# A Nanobody on the Face of a Prolyl Isomerase

What are we looking at? The target is a peptidyl-prolyl cis-trans isomerase from unclassified Candidatus Saccharibacteria, an enzyme of the kind that flips the peptide bond before proline between its two forms. The structures and binding effects described here all come from computation; none has been measured.

Target sequence: MPEFTPVGDVSELQATDKTVGDGQTAAENSNVIVQYIGALASNGIIFDTSLDTDQPAAFNLNEVIPGFRQGIIGMKVGGTRQILIPSDLGYGEQGTTGIPPNSDLVFTVSLLNVSN

Starting nanobody: DVQLVESGGGLVQAGGSLRLSCAASGFTFSNYPMYWGRQAPGKGREWVSGIRPRGRFTAYASSVKGRFTISRDNAKNTLYLQMNNLKPEDTALYYCVKAAGKYMVYRPGEDEFDYWGQGTQVTVSS

Predicted starting complex, target first:
Amino acid sequence: MPEFTPVGDVSELQATDKTVGDGQTAAENSNVIVQYIGALASNGIIFDTSLDTDQPAAFNLNEVIPGFRQGIIGMKVGGTRQILIPSDLGYGEQGTTGIPPNSDLVFTVSLLNVSN
Amino acid sequence: DVQLVESGGGLVQAGGSLRLSCAASGFTFSNYPMYWGRQAPGKGREWVSGIRPRGRFTAYASSVKGRFTISRDNAKNTLYLQMNNLKPEDTALYYCVKAAGKYMVYRPGEDEFDYWGQGTQVTVSS
Repeated sequence: MPEFTPVGDVSELQATDKTVGDGQTAAENSNVIVQYIGALASNGIIFDTSLDTDQPAAFNLNEVIPGFRQGIIGMKVGGTRQILIPSDLGYGEQGTTGIPPNSDLVFTVSLLNVSN
Repeated sequence: DVQLVESGGGLVQAGGSLRLSCAASGFTFSNYPMYWGRQAPGKGREWVSGIRPRGRFTAYASSVKGRFTISRDNAKNTLYLQMNNLKPEDTALYYCVKAAGKYMVYRPGEDEFDYWGQGTQVTVSS
């Protein structure tokens, strides 16, 4: 994952703006259009991204993992944010296909559009 | 209908190599993450390796990292697994798997599942 140094343990959700946008603000139930890269926080290995499909990803924030949702709330369109997600706001103790148990996550998210 | 047809399995001595193939149809192959899974006798299904839609990003279970290489040919709708330095514990039915959705952050509904093929048997003799 570019510009990311692996970290040991993520005890709480952390969001750091790389760029603060000037457009509409994402809220709890927003529909968003994003570009993002997701990796395991411990080693920076990418497990998910919108950059390898035909178009930016569209989500309702109620349809995604809790940490991704919580990390995007408050972003403004045009912004880019790094989000560190503890495993219990991600895939938990069980993990999922391709994600080990108790995996902390990191995302870099660029917010392209918001519809509330 | 989604169809995934695995081939390339067989009997091989420890230390040997095999290349598995999976012919995919019934969906836009180049838009979906793909995986290899396996099931050893008497055990549950295990994720082995995954690859993102454009093939740029790959991941491996720790038990196979450095020995197995996942790849895809989107022009041929085909997924591959090159297995080198095979061990008896690699003996399993190997499955080609289509991810339920394009993005892992999306939480699939109760009726949205990964699609698993029929499998191809790999047997590694000591």

## The site and the loops that meet it

What does the target offer? There is a cluster of aromatic residues, Y36, F59, F68, Y91 and F107. Beside it lie the acidic D48 and D52, then a stretch from N62 to I65, and a loop around T97.

And the binder, numbered straight along its chain? In CDR3, Y103 and V105 pack among the target's aromatics, while M104 sits on F47 and D48. In CDR2, R52 forms salt bridges with D48 and D52, and F57 packs on I46 and T49. This is the first incumbent.

## CDR2 beside D52, CDR3 beside E63

What happens if P53 in CDR2 and R107 in CDR3 both become leucine, P53L with R107L? Predicted binding is stronger, and both substitutions are carried forward. P53 only packs on D52; L53 packs on T53 and gains a backbone hydrogen bond to D52. R107 gives up side-chain hydrogen bonds to the backbone of N62 and V64, but L107 keeps the backbone pairing with E63 and packs on V64 and I65. Leucine probably suits those apolar neighbors, though the mutant cannot divide the credit.

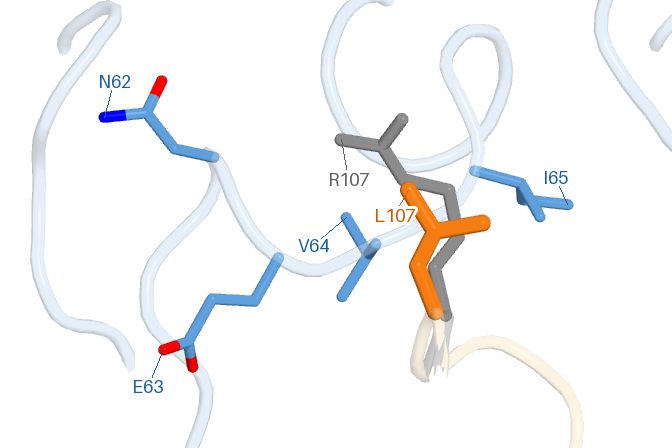
Close-up of R107L with target residues N62, E63, V64 and I65; the old side chain is gray, the new one orange and the target's residues blue. Here and below, any dashes link polar atoms that lie close in one sampled model; some don't hold up in repeat predictions, and the text doesn't count them.

Now take F57 in CDR2, which packs on the target's I46, T49 and D52. Could a lysine, F57K, do its job beside that acidic residue? Predicted binding is far weaker, and the incumbent stays. The model no longer settles on a dependable complex, so there are no new contacts to read. As the only substitution here, it carries the whole effect; a likely reason is that a charged, flexible chain replaces a flat aromatic one against I46.

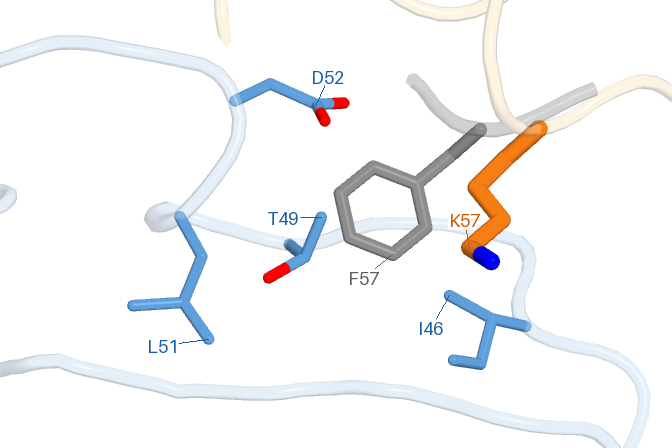
Close-up of F57K with target residues I46, T49, L51 and D52.

What of a broader mutant, with Y35H in CDR1, L53A in CDR2, and Y106F and L107K in CDR3? Predicted binding is far weaker, so the incumbent is kept. Before the change, Y35 packs on T97, L53 on T53, Y106 on F59 and E63, and L107 on E63, V64 and I65. Afterward the predicted placement is too uncertain to interpret. Putting a charge beside V64 and I65 may contribute, but nothing separates the four substitutions.

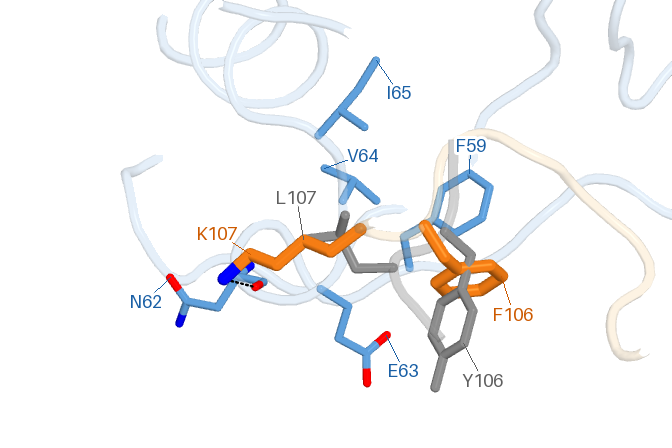
Close-up of L107K and Y106F with target residues F59, N62, E63, V64 and I65.

## The aromatic cluster and the T96 loop

Can the central contacts be rebuilt with R52Y and R54Q in CDR2, and Y103H and V105M in CDR3? Predicted binding is far weaker, and the incumbent holds. R52 had a salt bridge with D48, R54 packed on D52 and T53, Y103 lay against Y36, A57 and F59, and V105 packed among Y36, F59, F68 and F107. No reliable arrangement replaces these. Loss of the R52 charge opposite D48 is one plausible cost, but blame cannot be assigned.

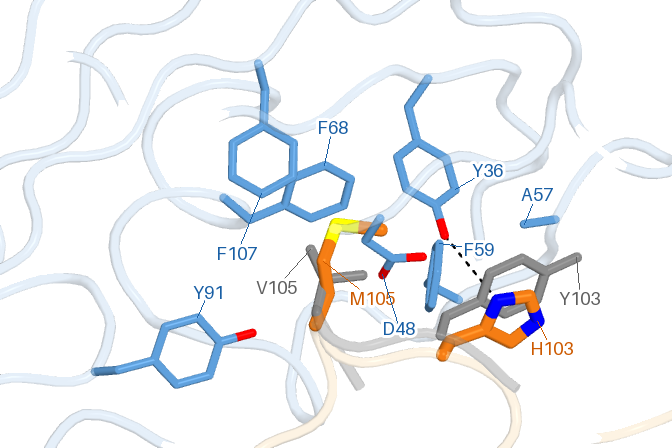
Close-up of V105M and Y103H with target residues Y36, D48, A57, F59, F68, Y91 and F107.

Next, a CDR3 residue with no steady contact on the target: P108. What does P108R do? Predicted binding is stronger, and R108 joins the incumbent. The gain belongs to this substitution, since it is made alone. Yet the arginine only grazes T96, while its unchanged neighbor Y106 gains a hydrogen bond to the backbone of A58. These modest changes do not really explain the result.

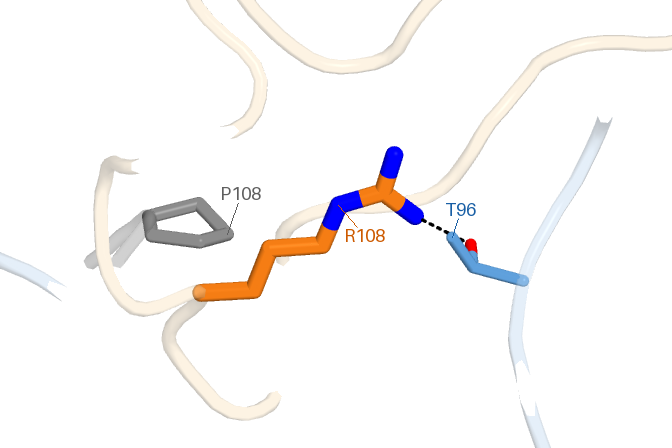
Close-up of P108R with target residue T96.

The incumbent has changed, so does F57K deserve another hearing? Predicted binding is again far weaker, and F57 remains. In this incumbent the phenylalanine packs on I46, T49, L51 and D52, and its backbone bonds to D52. With lysine, the binding pose once more cannot be trusted. The same inference serves: the position seems to need an aromatic surface more than a positive charge.

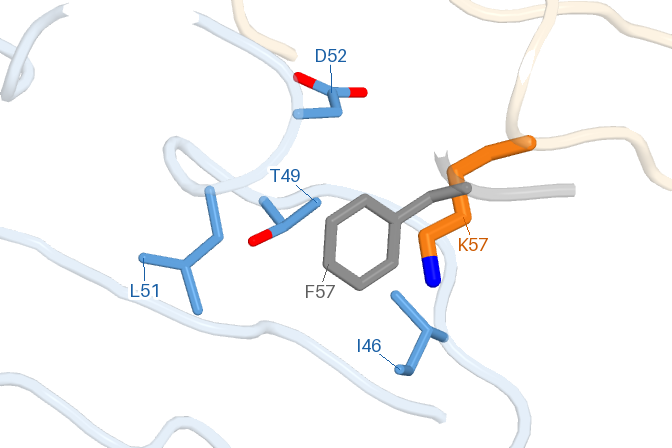
Close-up of F57K with target residues I46, T49, L51 and D52.

Suppose L53 grows and V105 turns polar: L53F in CDR2 with V105N in CDR3. Predicted binding is far weaker, and neither substitution is kept. L53 had packed on T53, and V105 on Y36, F59, F68 and F107, with backbone bonds to D48 and I65. The new complex is not confidently placed. Polar asparagine is probably a poor match for that aromatic cluster, although L53F may share the blame.

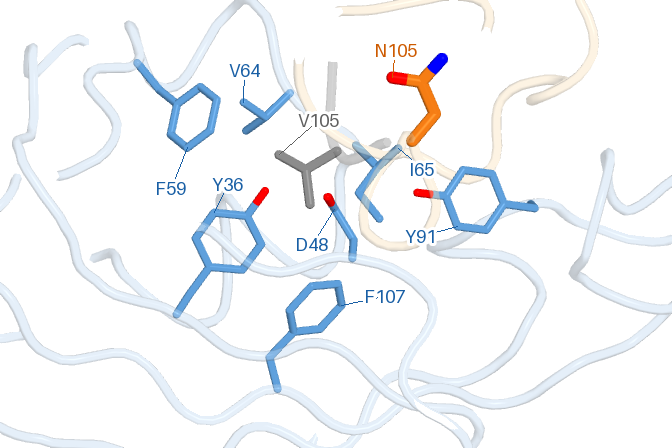
Close-up of V105N, laid onto the earlier design's pose, with target residues Y36, D48, F59, V64, I65, Y91 and F107.

## CDR2 on D52, CDR3 on F47 and Y91

What if four positions change at once, R54S and F57Y in CDR2, with M104I and Y106Q in CDR3? Predicted binding is stronger, and all four move into the incumbent. S54 keeps its backbone bond to D52 and adds one from its side chain to the D52 backbone, a role a small polar residue can plausibly fill. Y57 keeps the packing of F57 but not its backbone bond. I104 holds F47 and D48 and trades I99 for Y91, while Q106 keeps F59 but loses E63 and the bond to A58. Which substitution matters most remains unknown.

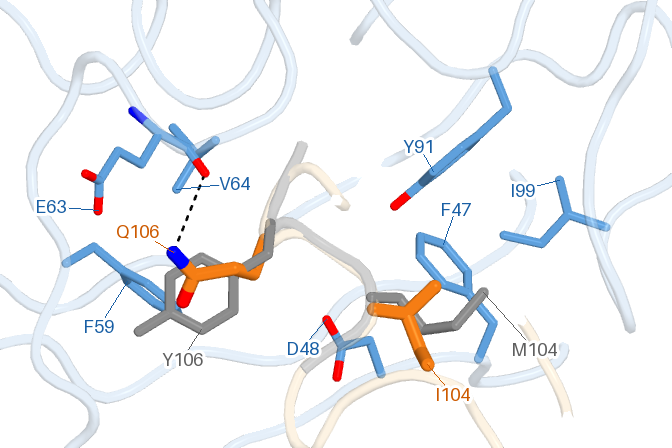
Close-up of M104I and Y106Q with target residues F47, D48, F59, E63, V64, Y91 and I99.

Does CDR2 tolerate R52K, G55Y and Y57D, with L107G in CDR3? Predicted binding is far weaker, and the incumbent is unchanged. R52 had held D48 and T49, Y57 had packed on I46, T49, L51 and D52, and L107 had covered E63, V64 and I65; G55 had no steady contact. The mutant yields no pose worth reading. Y57D puts a negative charge near D48 and D52, a likely source of repulsion, but the other substitutions remain suspects too.

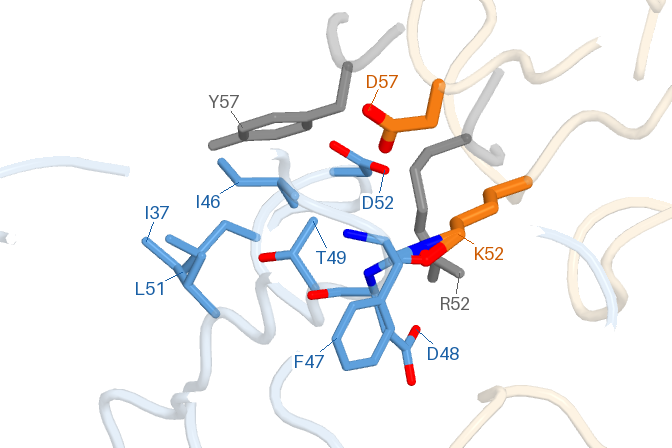
Close-up of R52K and Y57D with target residues I37, I46, F47, D48, T49, L51 and D52.

And positive charge, spread across both loops: Y57K in CDR2, with Y103K, V105M and D114R in CDR3? Predicted binding is far weaker, and the incumbent survives. Y103 had packed on Y36, S50, A57 and F59, and D114 had hydrogen-bonded to T97. The model now finds no convincing interface. Lysine in place of Y57 probably hurts, as F57K did when tested alone; the share of the others is unclear.

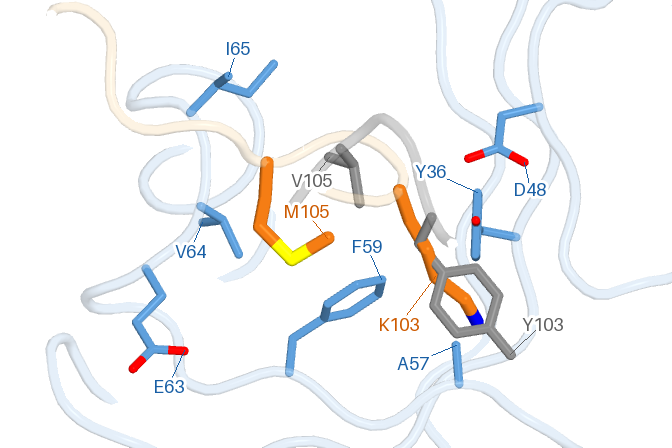
Close-up of V105M and Y103K with target residues Y36, D48, A57, F59, E63, V64 and I65.

## Y103 and its neighbors in CDR3

Can Y103 be tested by itself, as Y103P? Predicted binding is far weaker, and Y103 stays. The tyrosine packs on Y36, S50, A57 and F59; with proline, the complex cannot be placed with confidence. This time the effect is isolated. Proline lacks the aromatic ring that meets those residues, which probably explains much of the loss.

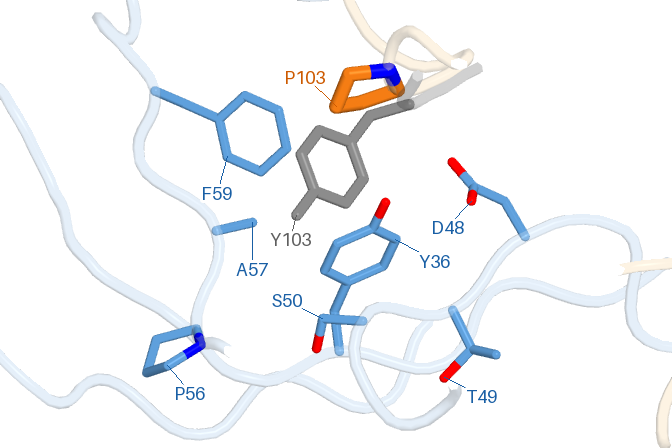
Close-up of Y103P with target residues Y36, D48, T49, S50, P56, A57 and F59.

How about L53I in CDR2, with Y103H, I104E and L107I in CDR3? Predicted binding is weaker, though not drastically, and the incumbent remains. I53 and I107 reproduce the leucine contacts. H103 hydrogen-bonds to Y36 but no longer packs on it, and E104 keeps F47 and D48 but loses its packing on Y91. A negative charge beside D48 is a plausible handicap, but the substitutions were not tested apart.

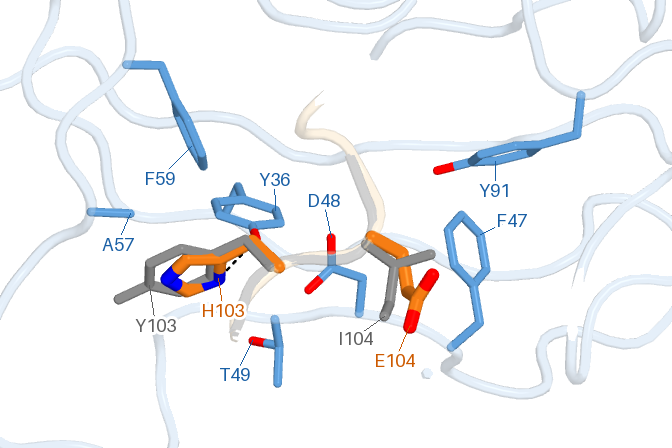
Close-up of Y103H and I104E with target residues Y36, F47, D48, T49, A57, F59 and Y91.

## Both loops across the site

What follows from L53H and Y57G in CDR2, joined by Y103F and L107K in CDR3? Predicted binding is far weaker, and none is adopted. F103 keeps the tyrosine's packing and adds T53, and K107 still touches V64 and I65. But H53 loses the backbone bond to D52, and G57 makes no steady contact at all. With no side chain to cover I46 and L51, glycine is a likely contributor, though not a proven one.

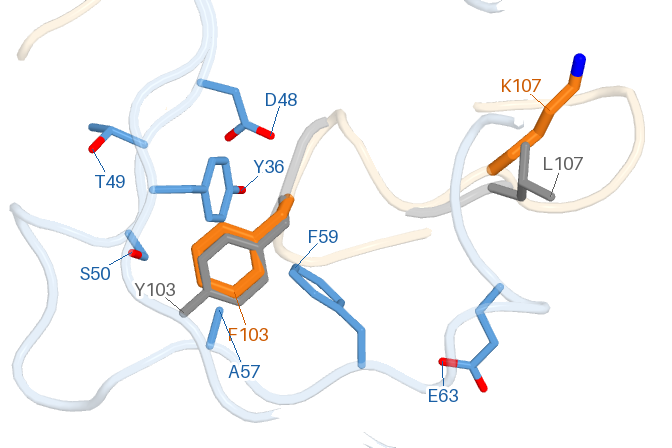
Close-up of Y103F and L107K with target residues Y36, D48, T49, S50, A57, F59 and E63.

Would L53P and Y57F in CDR2, with I104R and L107Y in CDR3, find another solution? Predicted binding is far weaker, and the incumbent stands. R104 gains a hydrogen bond to the backbone of T97, and F57 keeps most of its packing. Against that, P53 touches the target only lightly, and Y107 loses its pairing with E63 and its hold on V64. Tyrosine may simply be too large where leucine sat, but the result belongs to the group.

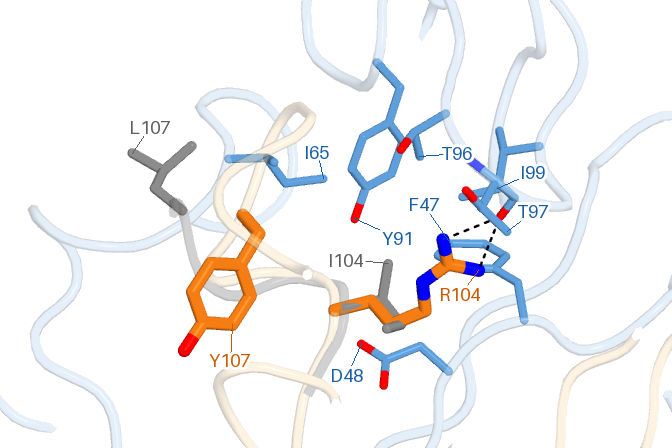
Close-up of I104R and L107Y with target residues F47, D48, I65, Y91, T96, T97 and I99.

Finally, what if R52I in CDR2 meets L107F, R108K and D114N in CDR3? Predicted binding is far weaker, and no substitution is carried forward. N114 keeps its bond to T97, and K108 merely brushes E63. F107 loses the backbone pairing with E63, while I52 packs on D52 alone. Uncharged isoleucine cannot form the salt bridge to D48, a probable part of the loss.

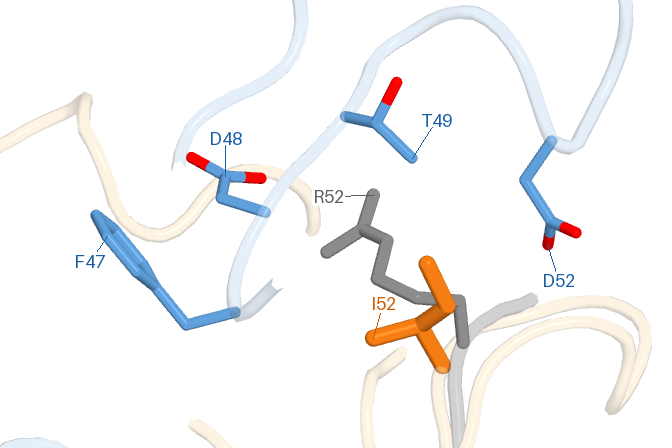
Close-up of R52I with target residues F47, D48, T49 and D52.

## The finished design

Which design stands at the end? It is the incumbent set by R54S, F57Y, M104I and Y106Q, which also carries P53L, R107L and P108R. Its predicted binding is far stronger than the starting nanobody's.

Final sequence: DVQLVESGGGLVQAGGSLRLSCAASGFTFSNYPMYWGRQAPGKGREWVSGIRLSGRYTAYASSVKGRFTISRDNAKNTLYLQMNNLKPEDTALYYCVKAAGKYIVQLRGEDEFDYWGQGTQVTVSS

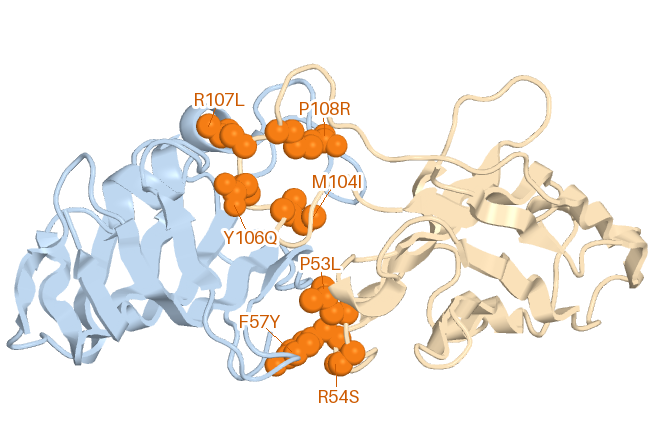
The whole final complex, with the target pale blue, the binder pale orange and the side chains that differ from the start shown as orange spheres.

## What this target wants from a binder

What do the predictions favor? At 57, an aromatic residue over I46, T49 and L51: phenylalanine and tyrosine both serve, and lysine fails even alone. At 103, tyrosine against Y36, A57 and F59; proline alone is heavily penalized, while histidine, lysine and phenylalanine appear only in losing groups.

Elsewhere the lessons are softer. The aromatic cluster seems to want a compact apolar residue at 105, where valine was never bettered. Position 104 favors an apolar side chain near F47 and Y91, and leucine at 107 fits V64 and I65 while its backbone pairs with E63. Arginine at 52 answers D48, and even lysine there sits in a losing group. Leucine at 53 and serine at 54 keep D52 engaged, but both arrived with other substitutions. Arginine at 108 helps by itself, for reasons the contacts leave open.

What should be avoided? Chiefly, lysine at 57 and proline at 103. More tentatively, avoid acidic side chains facing D48 and D52, polar ones among the aromatics, and bulky rings at 107.